# Mutations in a minibinder against a Marinobacter DUF6174 protein

The target is a DUF6174 domain-containing protein from an unclassified Marinobacter.

Target sequence: MKTRSFTIAALTLLAGVSGCSGALSSAPGISAQGAPETLADARERWRASQIGDYQITVQQSCFCLQEFTQPLRITVRDARVVSVAGLTQPLTQPDQLDRSRLTVEGLFDFIADAQRRQVERLDVSYHPQYGYPSEIAYDGHAMIADDEISYRLSDLVPE

Starting binder: QNPMTLERYKKYKKYLKKIRENLGLSRKEFKATKKEFQREVYASPDVEEAYRRVVRRVLERRQ

Backbone model:
Amino acid sequence: MKTRSFTIAALTLLAGVSGCSGALSSAPGISAQGAPETLADARERWRASQIGDYQITVQQSCFCLQEFTQPLRITVRDARVVSVAGLTQPLTQPDQLDRSRLTVEGLFDFIADAQRRQVERLDVSYHPQYGYPSEIAYDGHAMIADDEISYRLSDLVPE
Amino acid sequence: QNPMTLERYKKYKKYLKKIRENLGLSRKEFKATKKEFQREVYASPDVEEAYRRVVRRVLERRQ
């Protein structure tokens, strides 16, 4: 009965090694699938983080007031902007900012609307951990008087 | 170049509307003309002068 004698101990060790490899496939807070590639996956990644309150830096490039093109530090509570601060210069016209374009949730809605309108250009990259839009390049329809705009989001701090 | 103040931006929007409505441009022509106007606005302290330069250039191309 030596051939039946749990040479399984070696087989058991191989099974254990295989199980350990699976445990290292993803780190906390980083998806094993990498950055989302669609709006739907990005929204789900963001929702799953359960972040309702946060700070984030938003920088836009647009044909707009000069002071709006600096990096802006945004404080968000329950998907609403509660403060906006210019990082390189004071804001003198804060009421002219479109606050719906200054939150993660608002920019998801903007991307969804741009997709529905089939705009001239919409290129989006999503953050590999949180799924928020890290870069957006947008060019609307020519006759809508909608200027080109880009966004870069960075430095998310959940609160 | 000339910083985009609120006064300049309001004038830009006003004259962009005139370009859209008054020159009979196709979609492609309007988009190109808008980009030309944006460049002229950055280059000029006077938005109305930038508008006149763009309109002149559009009309010259039609000859």

All structures and binding effects described here are computed predictions, not experimental results.

## 1. Y12W

With Y12W, in the binder's first helix, predicted affinity is essentially unchanged, and the starting design remains the running best. Tyrosine rests against the target's F63 and hydrogen-bonds to its D147. Tryptophan keeps F63 and reaches A145 but gives up that bond, while binder K34 and Q38 lose hydrogen bonds to the target's D146 backbone and D147, respectively. Added nonpolar contact may offset the polar losses.

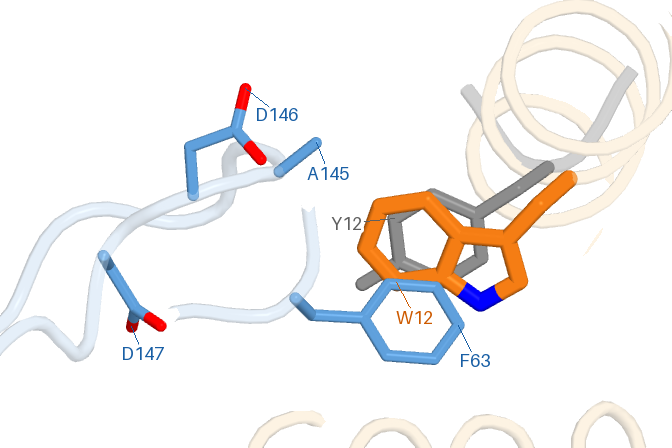
Y12W beside target F63, A145, D146 and D147, with the old side chain gray, the new one orange and target residues blue. In every panel, a dashed line is a polar contact in that particular model; a bond that most other predictions lack is treated as absent in the text.

## 2. M4L, Y12R and K31Y

Predicted affinity falls sharply when M4L, Y12R and K31Y are combined. In the running best, loop residue M4 lies across the target's F63, C64 and L65, Y12 meets F63 and D147, and K31 on the second helix pairs with the target's acidic E120 and D139. The mutant cannot be placed reliably on the target, and no single mutation can be blamed.

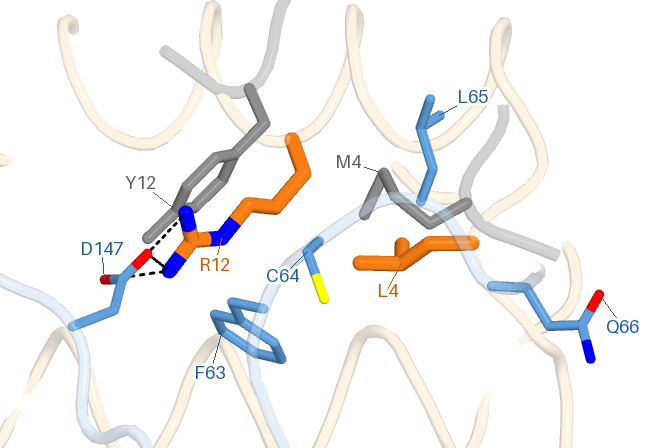
M4L and Y12R with target F63, C64, L65, Q66 and D147.

## 3. Q38L

Q38L, on the second helix, brings a steep fall in predicted affinity. Glutamine touches the target's F63 and hydrogen-bonds to its D147, whereas the leucine mutant has no dependable binding pose. A site between an aromatic ring and a carboxylate may suit a side chain with a nonpolar stem and a polar tip.

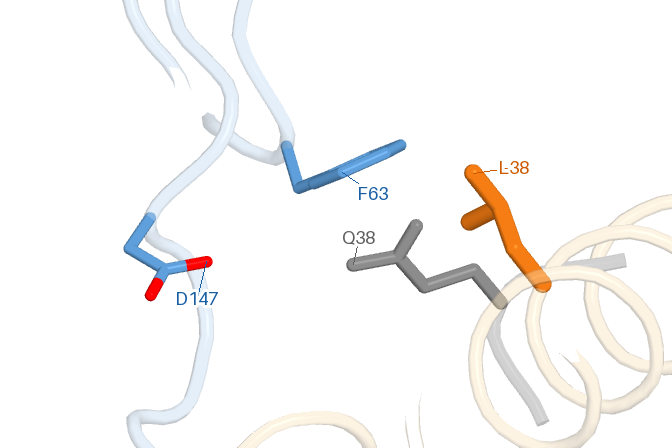
Q38L near target F63 and D147.

## 4. Y42L

Predicted affinity rises with Y42L, and this mutant becomes the running best. Leucine sits against the target's F63 from the second helix, as tyrosine did, so an aromatic ring appears unnecessary here. The smaller side chain may fit better, though the contacts do not show why. Binder Q38 loses its hydrogen bond to target D147, so that bond is evidently dispensable.

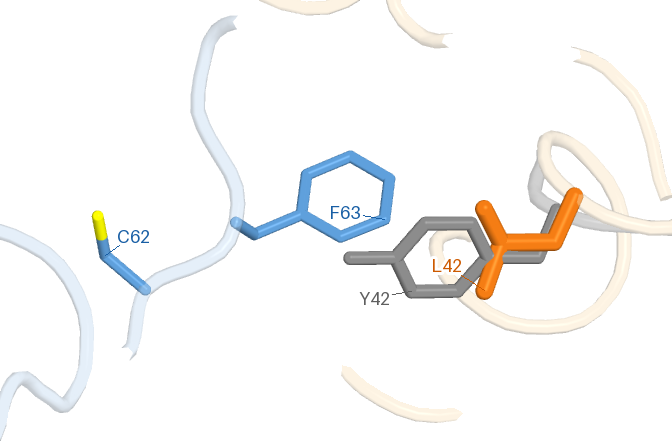
Y42L with target C62 and F63.

## 5. R62Q

R62Q leaves predicted affinity about where it was and is not kept. Near the end of the binder's third helix, neither arginine nor glutamine has lasting contact with the target, which probably explains why the lost charge matters little.

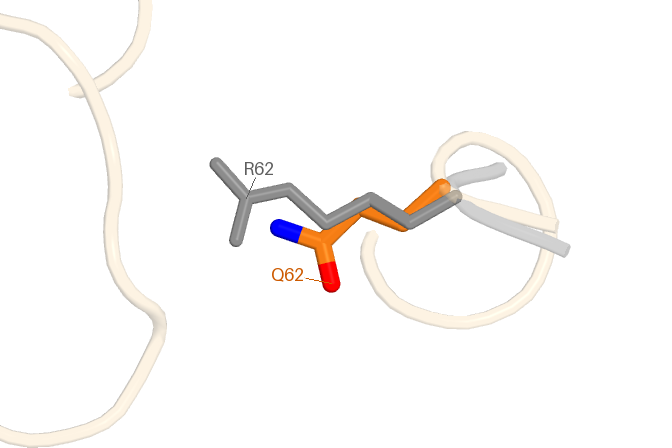
R62Q, with no target residue close enough to draw.

## 6. K34R, Q38M and V41M

Together, the second-helix mutations K34R, Q38M and V41M cause a large fall in predicted affinity. Arginine preserves lysine's salt bridge to the target's D147 and adds a hydrogen bond to its A145 backbone. Both methionines touch target F63, as their predecessors did, and binder K35 gains a salt bridge to target D139. These contacts do not explain the fall. Position 38 again loses its polar tip, but its effect is not isolated.

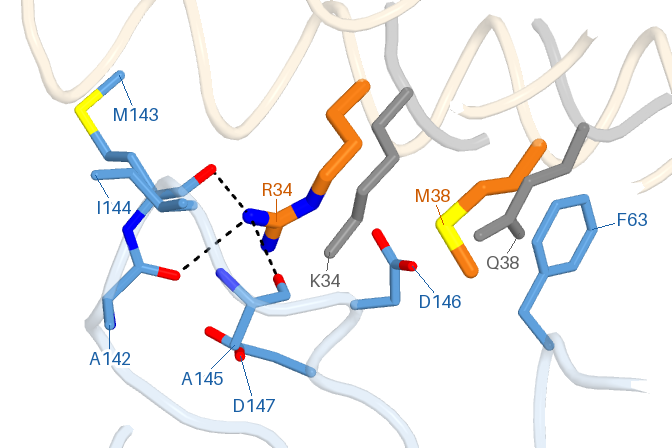
K34R and Q38M with target F63 and the stretch from A142 to D147.

## 7. K31L

Predicted affinity falls with K31L. Lysine forms salt bridges with the target's E120 and D139 and leans on its A142, while leucine holds no persistent contact. This acidic patch seems to call for a positive charge, which a hydrocarbon side chain cannot supply.

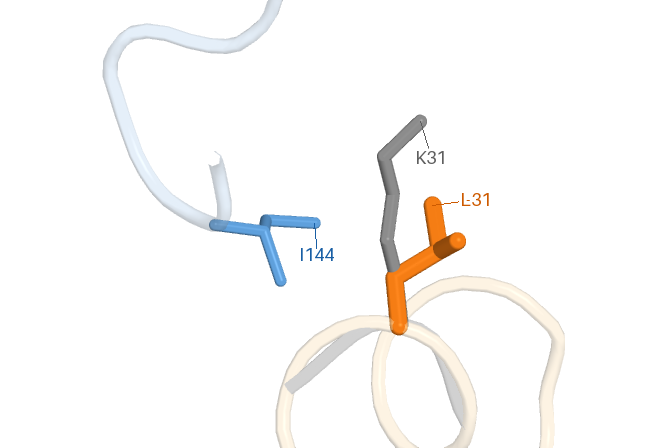
K31L near target I144, with the old binder laid onto the new pose.

## 8. Y9H

Y9H, in the first helix, makes little difference to predicted affinity and is set aside. Histidine retains tyrosine's contacts with the target's C64 and L65 and adds a hydrogen bond to its F63 backbone. Elsewhere, binder Y12 settles against target D147, while binder F30 leaves target M143. Either ring seems adequate at position 9.

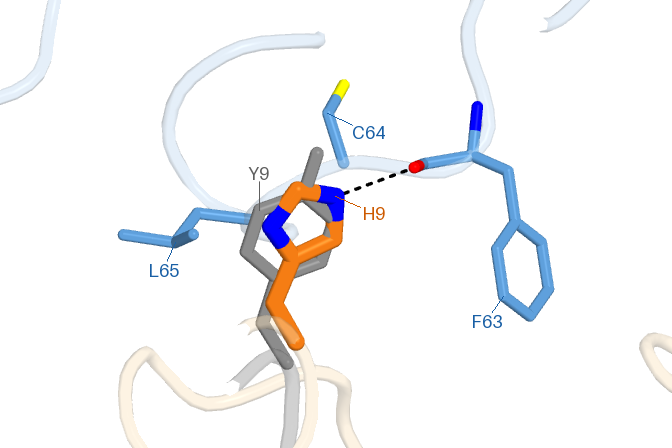
Y9H with target F63, C64 and L65.

## 9. L16K

Predicted affinity holds roughly level with L16K, so the running best stands. This first-helix leucine has no regular target contact, whereas lysine forms a salt bridge with the target's D147. Binder F30 again loses target M143. That loss, or the cost of stripping water from charged groups, may cancel the new attraction.

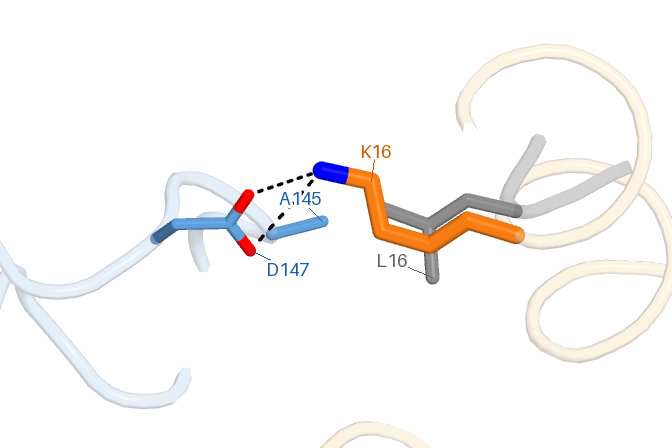
L16K near target A145 and D147.

## 10. Q38V

With Q38V, predicted affinity falls steeply. Glutamine lies against the target's F63 in the running best, but the valine mutant has no trustworthy pose. Valine is short and favors helices less, yet helix-friendly leucine also fared badly. Their shared lack of a polar tip is a plausible cause, even though glutamine's bond to target D147 is already absent.

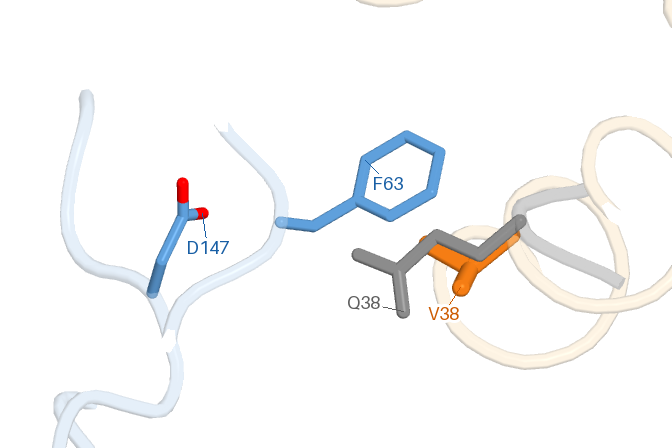
Q38V near target F63 and D147.

## 11. F30L

F30L lowers predicted affinity. From the second helix, phenylalanine covers the target's A142 and M143, while leucine reaches only M143. The broad ring probably matches this nonpolar stretch of loop more closely.

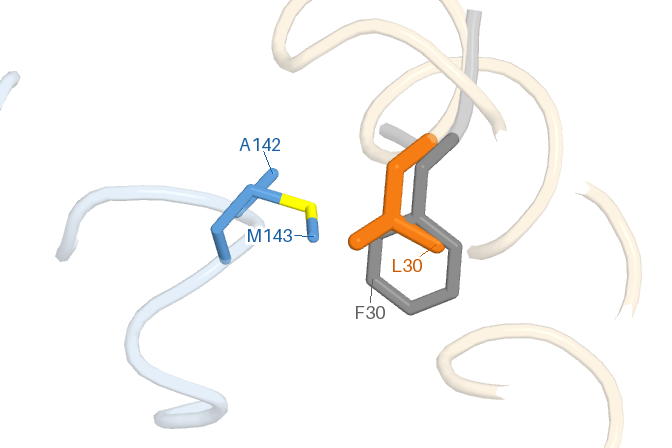
F30L with target A142 and M143.

## 12. L6S, R27I and K31N

For the mutant carrying L6S, R27I and K31N, predicted affinity falls a long way. In the first helix, serine replaces leucine's packing against the target's L65, Q93 and Q96 with a hydrogen bond to Q93. In the second, isoleucine touches target M143 but loses arginine's hydrogen bond to H141. Asparagine merely grazes target A142 and A145, without lysine's salt bridges.

New links from binder K35 to target D139 and binder Q38 to target D147 do not compensate. The lost charge at 31 fits the K31L result, but any of the mutations may contribute.

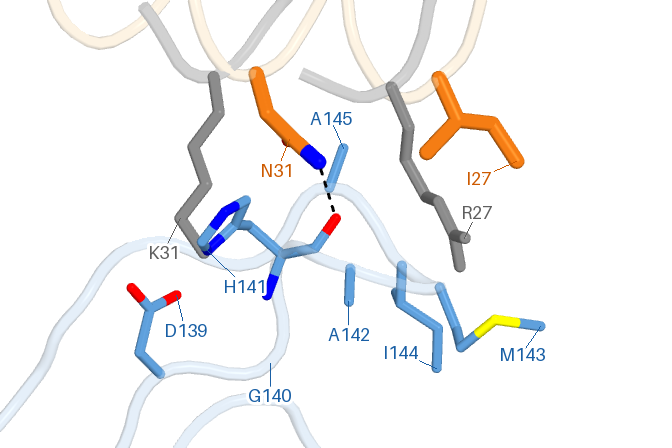
K31N and R27I with the target stretch from D139 to A145.

## 13. N2I, K13E and F37L

Predicted affinity rises with N2I, K13E and F37L, and all three join Y42L in the running best. Position 2, in the opening loop, and position 37, in the second helix, have no sustained target contact before or after. In the first helix, E13 just brushes the target's A145, where lysine made no stable contact.

The clearer gains lie elsewhere: binder Y9 reaches target F63, binder Y12 hydrogen-bonds to the target's A145 backbone, and binder L16 packs against A145. The mutations may help seat the first helix, though none can be credited alone.

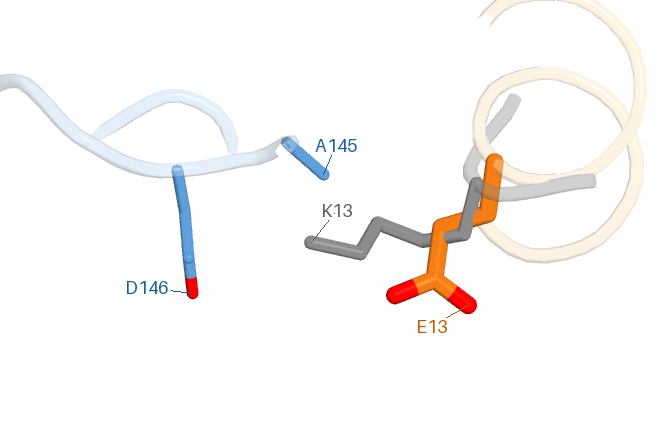
K13E near target A145 and D146.

## 14. P3N, R20L and L37F

Combining P3N, R20L and L37F sends predicted affinity sharply down. Beforehand, loop residue P3 skims the target's Q66, R20 in the first helix rests on its M143, and L37 has no regular target contact. The mutant's placement is too uncertain to read new contacts. Earlier designs accommodate F37, which casts suspicion on the other mutations without settling the cause.

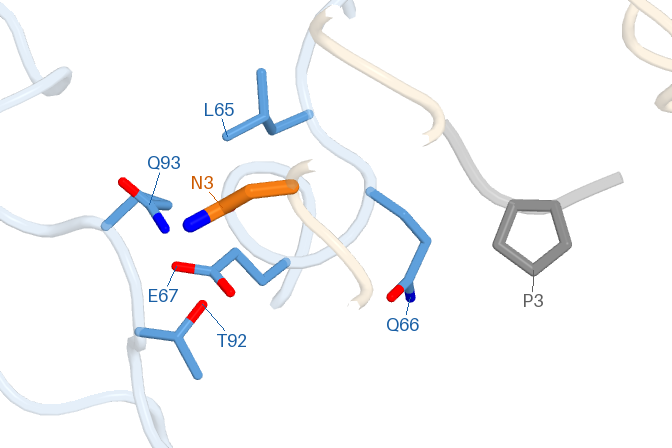
P3N with target L65, Q66, E67, T92 and Q93, the mutant laid onto the earlier design's pose.

## 15. L16F

Predicted affinity falls with L16F. Leucine now touches the target's A145, and phenylalanine extends that contact to M143 and I144. Binder Y9 and Q38 also gain hydrogen bonds, to target D146 and the A145 backbone, respectively. The contacts do not account for the fall, although a rigid ring may fit less easily than leucine or the flexible lysine tolerated earlier.

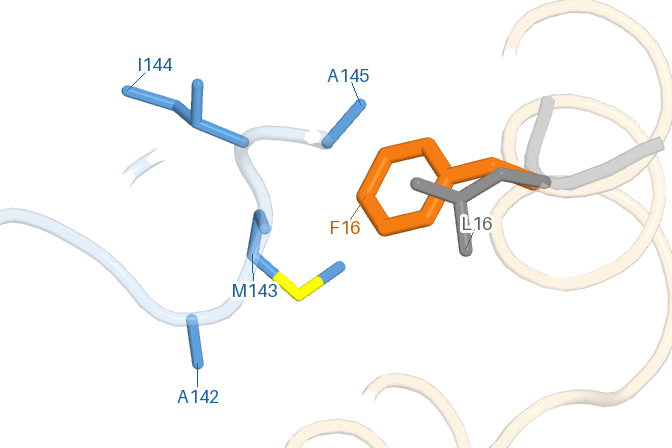
L16F with target A142, M143, I144 and A145.

## 16. F30W

F30W also makes predicted affinity fall. Tryptophan keeps phenylalanine's contacts with the target's A142 and M143 and adds I144. Binder Y9 and R27 gain hydrogen bonds to target D146 and H141, but binder Y12 and K34 lose theirs to the backbone of target A145 and I144. Since smaller leucine also loses ground, phenylalanine appears to be the best size tried.

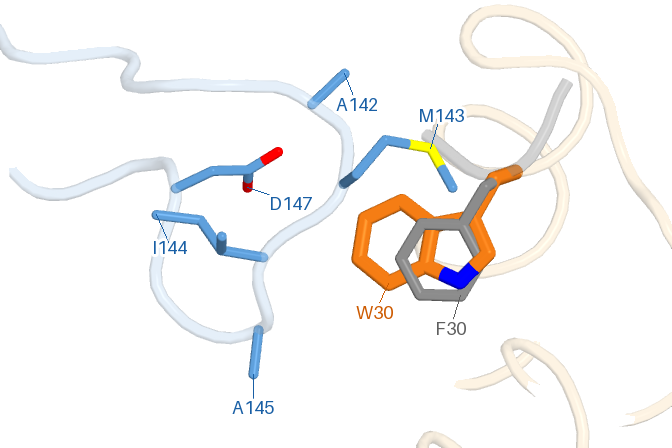
F30W with target A142, M143, I144, A145 and D147.

## 17. K31E

A large fall in predicted affinity follows K31E. Lysine's salt bridges to the target's E120 and D139 disappear, and glutamate only glances off target I144. The binder shifts, with Y12 and L16 losing their hold on target A145 and R20 leaving target M143. Repulsion from the acidic patch would explain why reversing the charge appears costlier than removing it.

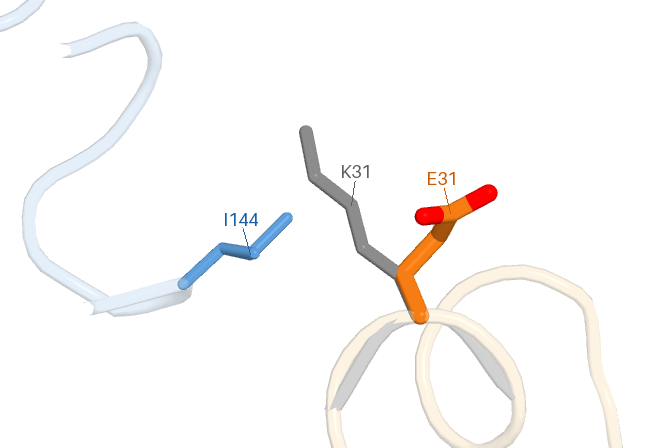
K31E near target I144, with the old binder laid onto the new pose.

## 18. V41I

Predicted affinity rises with V41I, which is carried forward. Valine and isoleucine both meet the target's F63, and the extra carbon may fill the space beside its ring more snugly. Binder K31 loses its salt bridge to target E120, suggesting that this particular partner is optional.

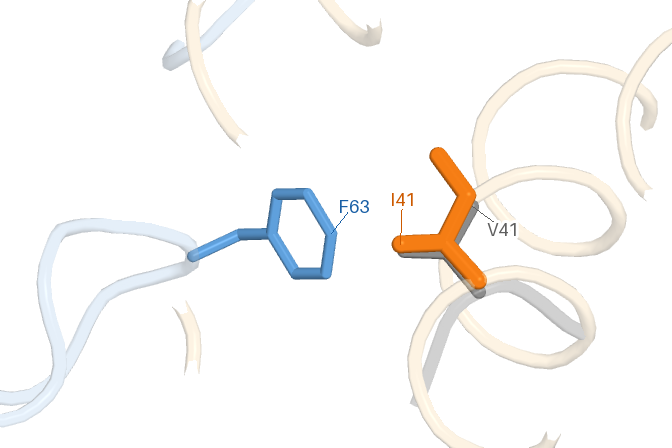
V41I against target F63.

## What the target wants from a binder

The best design overall carries N2I, K13E, F37L, V41I and Y42L. Its predicted affinity is far above that of the start, and its interface is modelled with confidence.

Final binder: QIPMTLERYKKYEKYLKKIRENLGLSRKEFKATKKELQREILASPDVEEAYRRVVRRVLERRQ

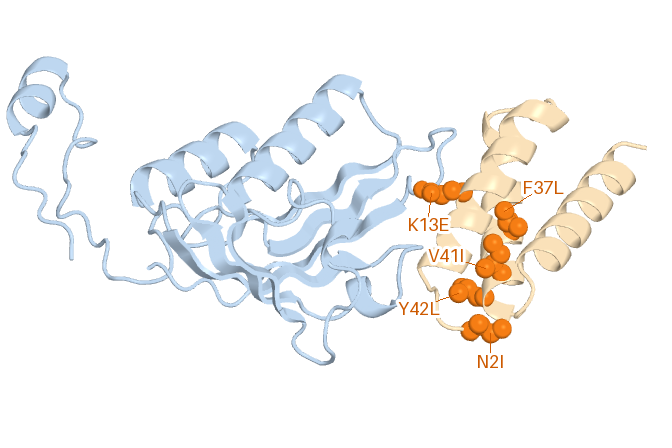
The final complex, with the target pale blue, the binder pale orange and side chains that differ from the start as orange spheres.

The predictions favor a largely nonpolar enclosure for the target's F63, built from binder M4, Y9, Y12, Q38, I41 and L42. Isoleucine is preferred to valine at 41 and leucine to tyrosine at 42, while positions 9 and 12 tolerate the other rings tried. Position 38 favors glutamine over nonpolar replacements. Binder M4 and L6 extend the packing to target L65, and M4 makes a backbone hydrogen bond with target Q66.

Along the target's loop from H141 to A145, the predictions favor closely sized side chains: phenylalanine at binder position 30 and leucine over phenylalanine at 16. Binder Y12, R20, R27 and K34 hydrogen-bond to this loop's backbone. Positive charges meet the acids nearby, with binder K31 pairing with target D139 and E148, K34 with D147, and K35 with E148. Of these lysines, only K31 is tested alone.

The changes to avoid, on these predictions, are removing or reversing the charge at 31, making 38 nonpolar, shrinking or enlarging 30, and adding bulk at 16. Extra contacts alone do not ensure higher predicted affinity.